# Designing a nanobody against an Xcc1710-like domain

A phenylalanine on a surface loop was the landmark of this binding site, its aromatic ring lying near aliphatic side chains and a pair of glutamates. The target was an Xcc1710-like domain-containing protein from Gammaproteobacteria, and the binder was a 116-residue nanobody. All structures and effects described here came from computation, with no experimental measurement.

Target sequence: MHFAEDRDIGEFAIRRYGPEGIEVNETLYPGPLLLTPERLETTGLPATLEALDEACLRPWLADRPEILLLGTGSRLRFPDPRLIAWVEAAGTGCEVMDTPAACRTWNILASDRRRVVALLFPL

Starting nanobody: QVQLVESGGGLVRTGGSLRLSCAASGSIFFGSRRKWYRQAPGLQREWIATIITPTGMYYASSVEGRFTGSRENEETVYLYLNNLEPEDTAVYYCEVFNFLDATRYWGQGTQVTVSS

Co-folded model of the target and the binder:
């Protein structure tokens, strides 16, 4: 269940989310999803949080976004501690939360034109 | 509004230990996560630890094995600084991220000074 805020979120607004996936604008994405203010990607992503590593994130963090927003699915889960430490040491704030919270946070960050990379695992 | 208060800093000799605390208050505290940063004179603020309740604790390589975080409750976290070196001299800051307004809130900092 979810709602869309009455804000100018930019190019990629998350409209709702549920067991069926995450809806961005008019399209439902049932699998892992990566968002930046300029891009939406569904390919080349790890299928599970446990498969996430530096190699996957490096191209997306090369420009040192302010925030990496990580949605871990239906509940909060912890990625590899060394991965979080690596992201933080490089100067990008790593924010880990369940996917519903990450979706709401994405819309706020995008509407504020923040430099954010969101990686969202499905519920 | 979120307020953070750090305490526990002070003067300690090389090899010594301190316990820093960070107490959060306010109407928007939803997260369990707290971050610690430090800033030595003339340097940029450096991330050193993240404490995510209930069990996630992550450290910068410069302090891993020497610094340990812990959580007392939803409002208060600690950072135990062990085997302190002069290079650890800095103002230590606590930070929380409020998901509702996408804003980082910082404490005023607590000074740690490590003498030889």
């Amino acid at each position: 269940m979810h709602f869309a805020e009455d804000r100018d979120i930019g190019e990629f607004a998350i409209r709702r989310y549920g067991p069926e996936g995450i809806e961005v604008n008019e399209t439902l994405y049932p699998g892992p999803l990566l968002l930046t203010p300029e891009r939406l990607e569904t390919t080349g992503l790890p299928a599970t949080l446990e498969a996430l590593d530096e190699a996957c994130l490096r191209p997306w963090l090369a420009d040192r976004p302010e925030i990496l927003l990580l949605g871990t699915g239906s509940r909060l889960r912890f990625p590899d501690p060394r991965l979080i430490a690596w992201v933080e040491a490089a100067g990008t704030g790593c924010e880990v939360m369940d996917t519903p919270a990450a979706c709401r946070t994405w819309n706020i960050l995008a509407s504020d034109r923040r430099r954010v990379v969101a990686l969202l695992f499905p519920l | 509004q979120v307020q953070l208060v750090e305490s526990g800093g002070g003067l300690v000799r090389t090899g010594g230990s301190l316990r820093l605390s960070c107490a959060a208050s306010g109407s928007i505290f939803f997260g369990s996560r707290r971050k610690w940063y430090r800033q030595a004179p003339g340097l940029q603020r450096e991330w050193i630890a993240t404490i995510i309740t209930p069990t996630g604790m992550y450290y910068a390589s410069s302090v891993e094995g020497r610094f340990t975080g812990s959580r007392e409750n939803e409002e208060t976290v600690y950072l135990y600084l062990n085997n302190l070196e002069p290079e650890d001299t800095a103002v230590y800051y606590c930070e929380v991220f409020n998901f509702l307004d996408a804003t980082r809130y910082w404490g005023q900092g607590t000074q740690v000074t490590v003498s030889s």

Residues were numbered sequentially along each chain, without an antibody numbering scheme. In the starting model, the binder's CDR1 loop formed salt bridges with the glutamates, CDR2 lay against target Phe78, and CDR3 reached the helix bearing target Thr105, Ile108 and Leu109. Each variant was compared with its parent, the best design up to that point.

## 1. Positions 54, 55, 56 and 99

The first variant had serine in place of Pro54, glycine in place of Thr55 and leucine in place of Gly56 in CDR2, plus tyrosine in place of Phe99 in CDR3. Pro54 had rested on target Phe78, Thr55 had grazed it, Gly56 had lacked a steady partner, and Phe99 had leaned on target Met97.

Predicted affinity fell. The variant could not be placed reliably on the target, and no single change could be blamed.

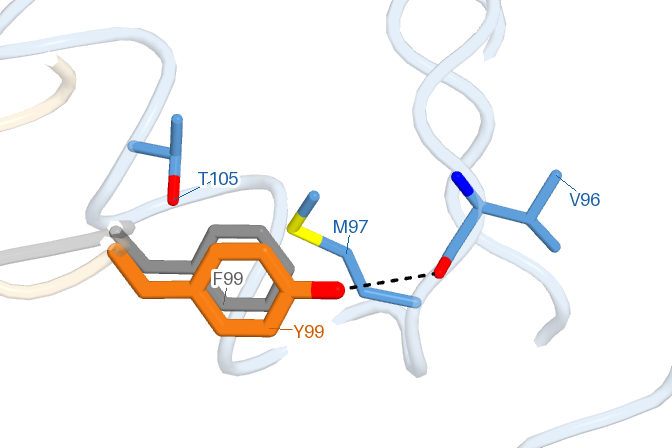
Tyrosine in place of Phe99 near target Val96, Met97 and Thr105, with the old side chain gray, the new one orange and the target's residues blue. Only one of the repeated predictions is pictured each time, with dashes for its possible hydrogen bonds; the discussion ignores those that don't recur across predictions.

## 2. Position 99

Serine in place of Phe99 was tried alone, removing the ring that had lain against target Met97.

The calculation disfavored it, and the binding geometry became uncertain. In this parent, a small polar side chain may have been unable to make up for the lost nonpolar contact.

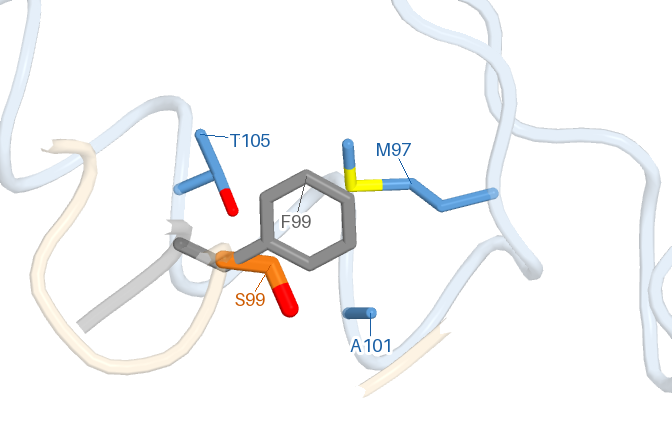
Serine in place of Phe99, with target Met97, Ala101 and Thr105.

## 3. Position 50

Next came arginine in place of Thr50, a CDR2 residue that had only brushed target Glu88.

The modelled interface deteriorated sharply, leaving no dependable arrangement of the two proteins. Arginine can pair with glutamate, but its long side chain may have lacked room here.

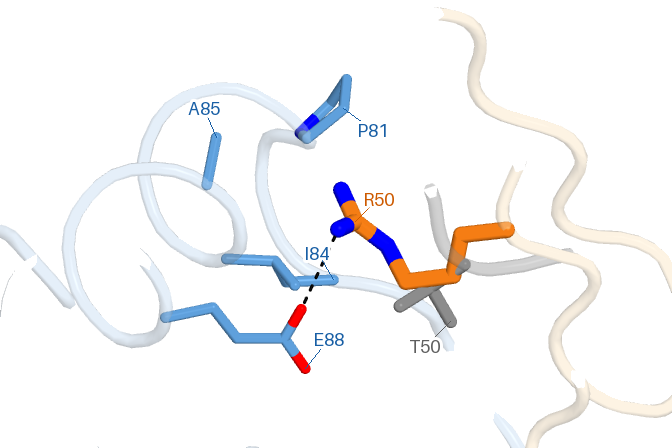
Arginine in place of Thr50, with target Pro81, Ile84, Ala85 and Glu88.

## 4. Position 54

This variant carried only serine in place of Pro54, whose ring had touched target Phe78.

Predicted affinity was essentially unchanged, and the parent was kept. Ser54 found no steady partner, but the binder's Tyr58 now met Phe78. Binder Lys35 gained a hydrogen bond to the backbone of target Cys94 while losing its packing against Glu88. These gains and losses may have cancelled.

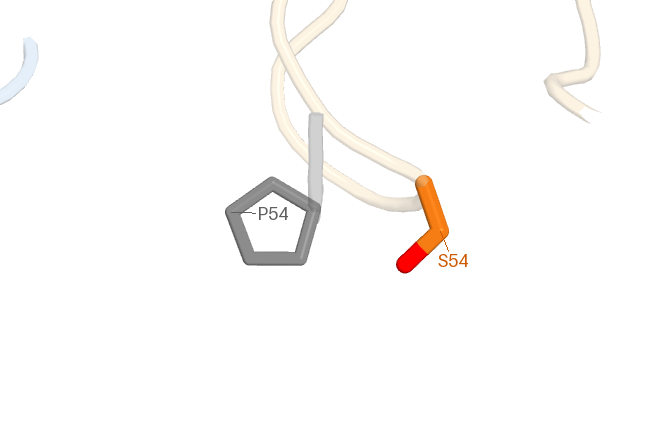
Serine in place of Pro54, with the old binder laid onto the new pose and no target residue close enough to draw.

## 5. Positions 35, 58 and 97

The changes were asparagine in place of Lys35 in CDR1, methionine in place of Tyr58 in CDR2 and tyrosine in place of Phe97 in CDR3. Lys35 had formed salt bridges with target Glu88 and Glu95. Tyr58 had covered target Pro81 and Ile84, and Phe97 had contacted target Ile67, Glu95 and Thr105.

The variant was predicted to bind more weakly and had no trustworthy placement. Losing the lysine's charge was one plausible cause, inseparable here from the other changes.

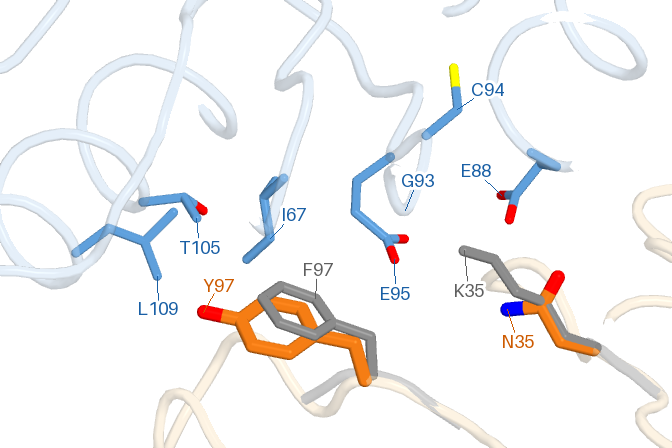
Tyrosine in place of Phe97 and asparagine in place of Lys35, laid onto the parent's pose near target Ile67, Glu88, Glu95 and Thr105.

## 6. Position 35

Leucine in place of Lys35 put a branched hydrocarbon where the lysine had bridged target Glu88 and Glu95.

Predicted affinity fell steeply, and the model did not settle on a convincing complex. Leucine cannot form salt bridges, so the target's carboxylates were probably left less well compensated.

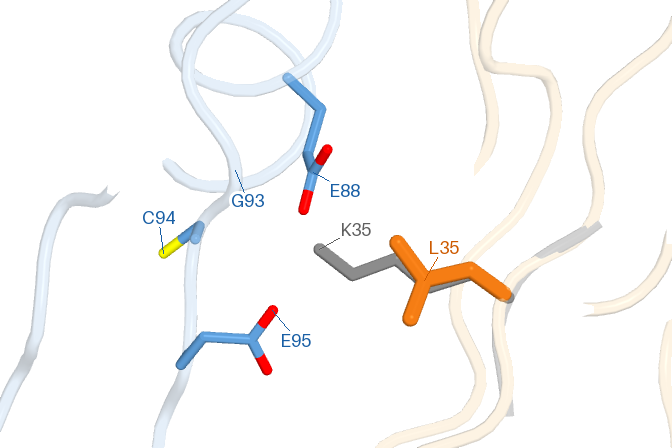
Leucine in place of Lys35, laid onto the parent's pose beside target Glu88, Gly93, Cys94 and Glu95.

## 7. Position 35

Tyrosine in place of Lys35 offered the same target glutamates an aromatic ring and a hydroxyl.

This change was strongly disfavored by the calculation, and its contacts could not be read with confidence. A hydroxyl can donate a hydrogen bond, but it apparently could not substitute for a positive charge.

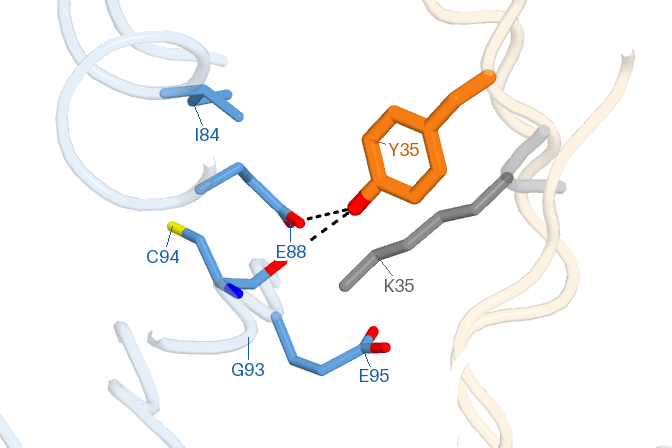
Tyrosine in place of Lys35, with target Ile84, Glu88, Cys94 and Glu95.

## 8. Positions 50, 58 and 97

This variant combined valine in place of Thr50, isoleucine in place of Tyr58 and valine in place of Phe97. Thr50 had skimmed target Glu88, Tyr58 had lain over target Pro81 and Ile84, and Phe97 had met target Ile67, Glu95 and Thr105.

The modelled interface deteriorated greatly, with no reliable binding geometry. Shorter, branched side chains may have left gaps where the rings had been, although the individual effects were unresolved.

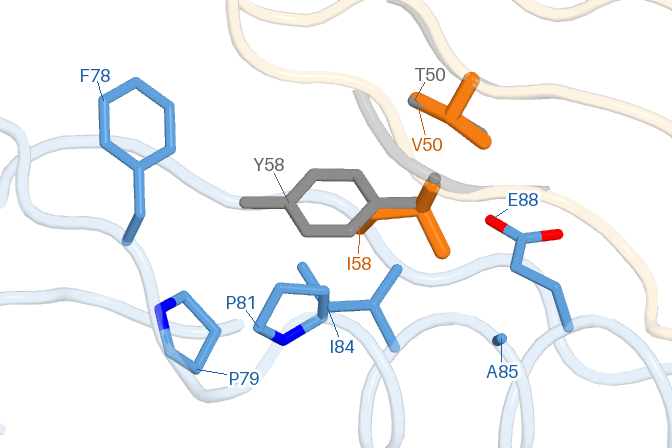
Isoleucine in place of Tyr58 and valine in place of Thr50, laid onto the parent's pose near target Phe78, Pro81, Ile84 and Glu88.

## 9. Position 101

Threonine in place of Asp101 removed a negative charge from a CDR3 residue in marginal contact with target Ile108.

Predicted affinity rose, and this variant became the parent. Thr101 touched Ile108 just as lightly, and the only new neighbors were the like charges of binder Arg104 and target Arg114. The contacts did not explain the gain.

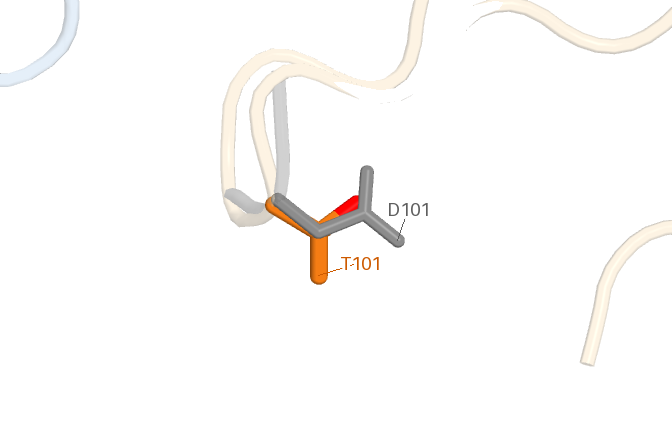
Threonine in place of Asp101, with no target residue close enough to draw.

## 10. Positions 53, 97 and 99

Serine in place of Thr53 in CDR2 accompanied tyrosine in place of Phe97 and leucine in place of Phe99. In the new parent, Thr53 had grazed target Phe78, Phe97 had rested on target Ile67 and Glu95, and Phe99 had only brushed target Thr105 and Ile108.

The variant was predicted to bind far more weakly, and its position was uncertain. Both variants containing Tyr97 had now lost ground, suggesting a poor fit for the hydroxyl, but neither isolated that change.

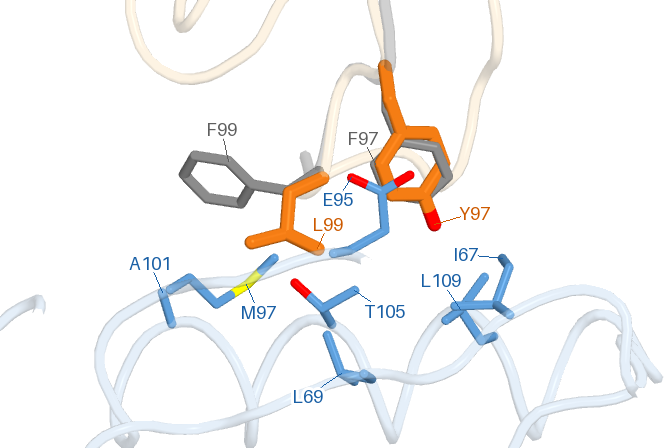
Leucine in place of Phe99 and tyrosine in place of Phe97, laid onto the parent's pose near target Ile67, Glu95, Met97 and Thr105.

## 11. Positions 30, 32, 99 and 104

CDR1 received histidine in place of Phe30 and asparagine in place of Ser32, neither of which had held a steady target contact. CDR3 received serine in place of Phe99 and serine in place of Arg104. Phe99 had lightly touched target Thr105 and Ile108, while Arg104 had formed salt bridges with target Glu66 and Glu95 and sat near target Arg114.

The modelled interface improved, and all four changes were carried forward. Ser99 lay against target Met97 and made a hydrogen bond to Thr105 involving backbone atoms. His30, Asn32 and Ser104 had no steady partners. Relief of the arginine repulsion may have helped, as may the new hydrogen bond. Since Ser99 alone had been disfavored in variant 2, its effect probably depended on the surrounding sequence.

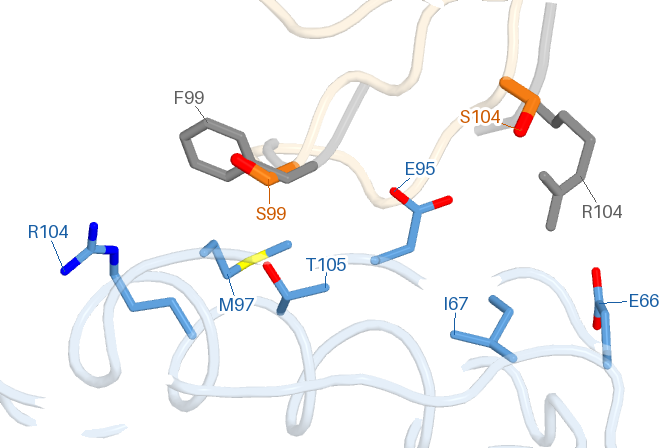
Serine in place of both Phe99 and Arg104, with target Glu66, Glu95, Met97 and Thr105.

## 12. Positions 52, 53 and 100

The changes were tryptophan in place of Ile52 and asparagine in place of Thr53 in CDR2, with arginine in place of Leu100 in CDR3. Ile52 had contacted target Phe78 and Val96, Thr53 had rested on Phe78, and Leu100 had skimmed target Ile108.

The calculation favored the combination, which became the parent. Trp52 kept the isoleucine's partners and also reached target Leu76. Asn53 lost contact, and Arg100 remained at the fringe of Ile108. Broader coverage of the hydrophobic patch by the indole ring was a likely, though unproven, explanation.

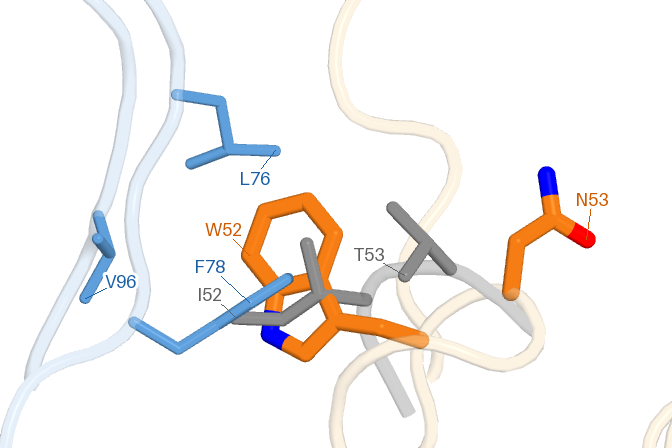
Tryptophan in place of Ile52 and asparagine in place of Thr53, with target Leu76, Phe78 and Val96.

## 13. Position 58

Leucine in place of Tyr58 removed a ring that by now spanned target Phe78, Pro81 and Ile84.

Predicted affinity dropped markedly. The binder shifted, bringing Leu58 against target Glu95 and Leu109 and separating its Trp52 from target Val96. The tyrosine had probably helped fix the binder's orientation, consistent with the earlier losses in combinations containing methionine or isoleucine here.

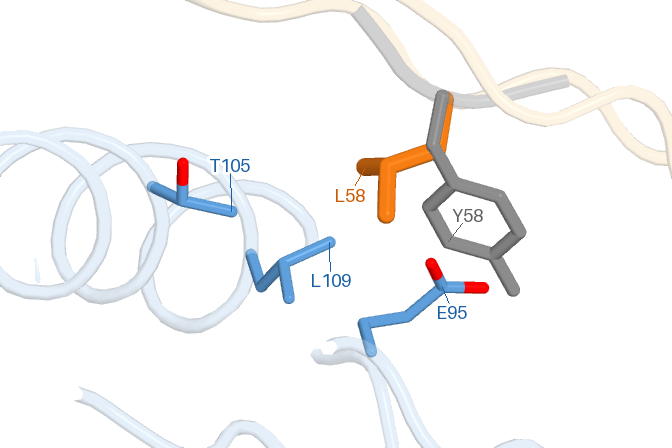
Leucine in place of Tyr58 near target Glu95, Thr105 and Leu109, with the old binder laid onto the new pose.

## 14. Position 56

Isoleucine in place of Gly56 added a side chain where CDR2 had made only glancing contact with target Phe78.

This variant was predicted to bind more tightly and became the parent. Ile56 settled against Phe78, probably burying more of its nonpolar ring. Leucine here had belonged to a disfavored variant, but alongside other changes and in a different parent.

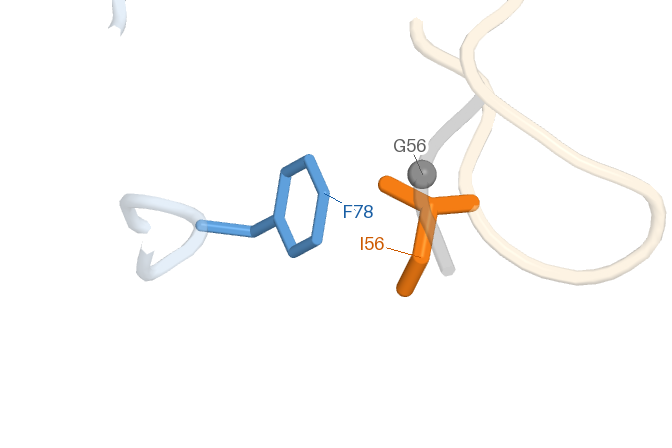
Isoleucine in place of Gly56, with target Phe78.

## 15. Position 52

Leucine in place of Trp52 shrank the side chain that had covered target Leu76, Phe78 and Val96.

The modelled interface deteriorated severely. Leu52 reached only Phe78, and binder Tyr58 lost a hydrogen bond that it made in the parent to the backbone of target Pro79. Like the original isoleucine, leucine seemed too small to span the whole patch.

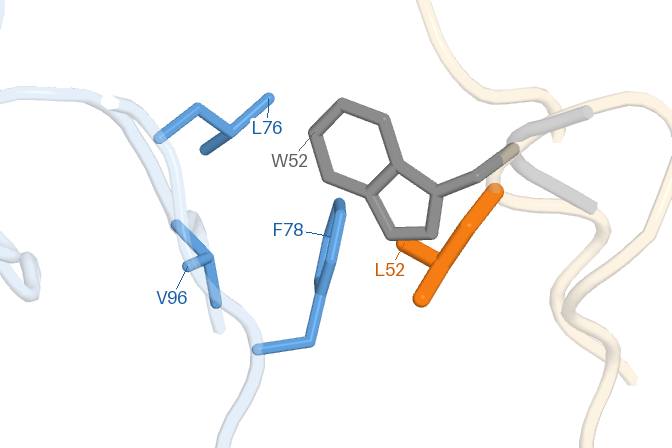
Leucine in place of Trp52, with target Leu76, Phe78 and Val96.

## 16. Position 35

Isoleucine in place of Lys35 removed the amino group that had paired with target Glu88 and Glu95 and hydrogen-bonded to the backbone of target Cys94.

Predicted affinity fell a long way. Ile35 had no steady partner, Trp52 lost target Leu76, and Tyr58 lost its bond to target Pro79. Binder Arg33 gained a salt bridge with target Glu88 and framework Trp47 reached target Ala89, but these evidently did not compensate. As with the other uncharged replacements, the missing charge was the likely cause.

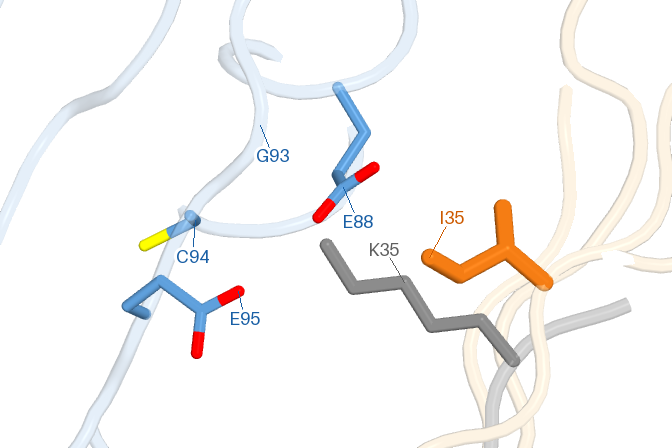
Isoleucine in place of Lys35, with target Glu88, Gly93, Cys94 and Glu95.

## What this target wants from a binder

The best design was variant 14, which also carried the changes from variants 9, 11 and 12. Its interface was modelled with confidence, and it was predicted to bind far more tightly than the starting nanobody.

Final nanobody: QVQLVESGGGLVRTGGSLRLSCAASGSIFHGNRRKWYRQAPGLQREWIATIWNPTIMYYASSVEGRFTGSRENEETVYLYLNNLEPEDTAVYYCEVFNSRTATSYWGQGTQVTVSS

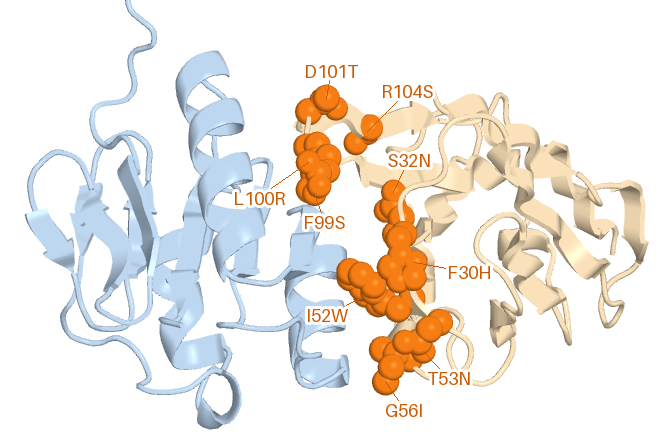
The final complex, with the target pale blue, the binder pale orange and the side chains that differ from the start as orange spheres.

The predictions favored positive charge facing the target's glutamates. Binder Lys35 bridged target Glu88 and Glu95, with binder Arg33 also pairing with the latter. The binder's own Glu95 remained near that same carboxylate, an untested like-charge contact.

Around target Phe78, the calculation favored broad hydrophobic coverage: tryptophan at binder position 52 to reach Leu76 and Val96, isoleucine at 56 against the ring, and tyrosine at 58 to cover Pro81 and Ile84 and bond to the Pro79 backbone. Framework Trp47 lay on target Ala85 and Glu88, but was never varied.

In CDR3, the favored design kept Phe97 against target Glu95 and Thr105, and Ala102 against target Ile108 and Leu109. It had neutral threonine at 101, while serine at 99 was favored only in combination.

The predictions argued most clearly against uncharged residues at binder position 35, arginine at 50, and leucine in place of the aromatic rings at 52 or 58.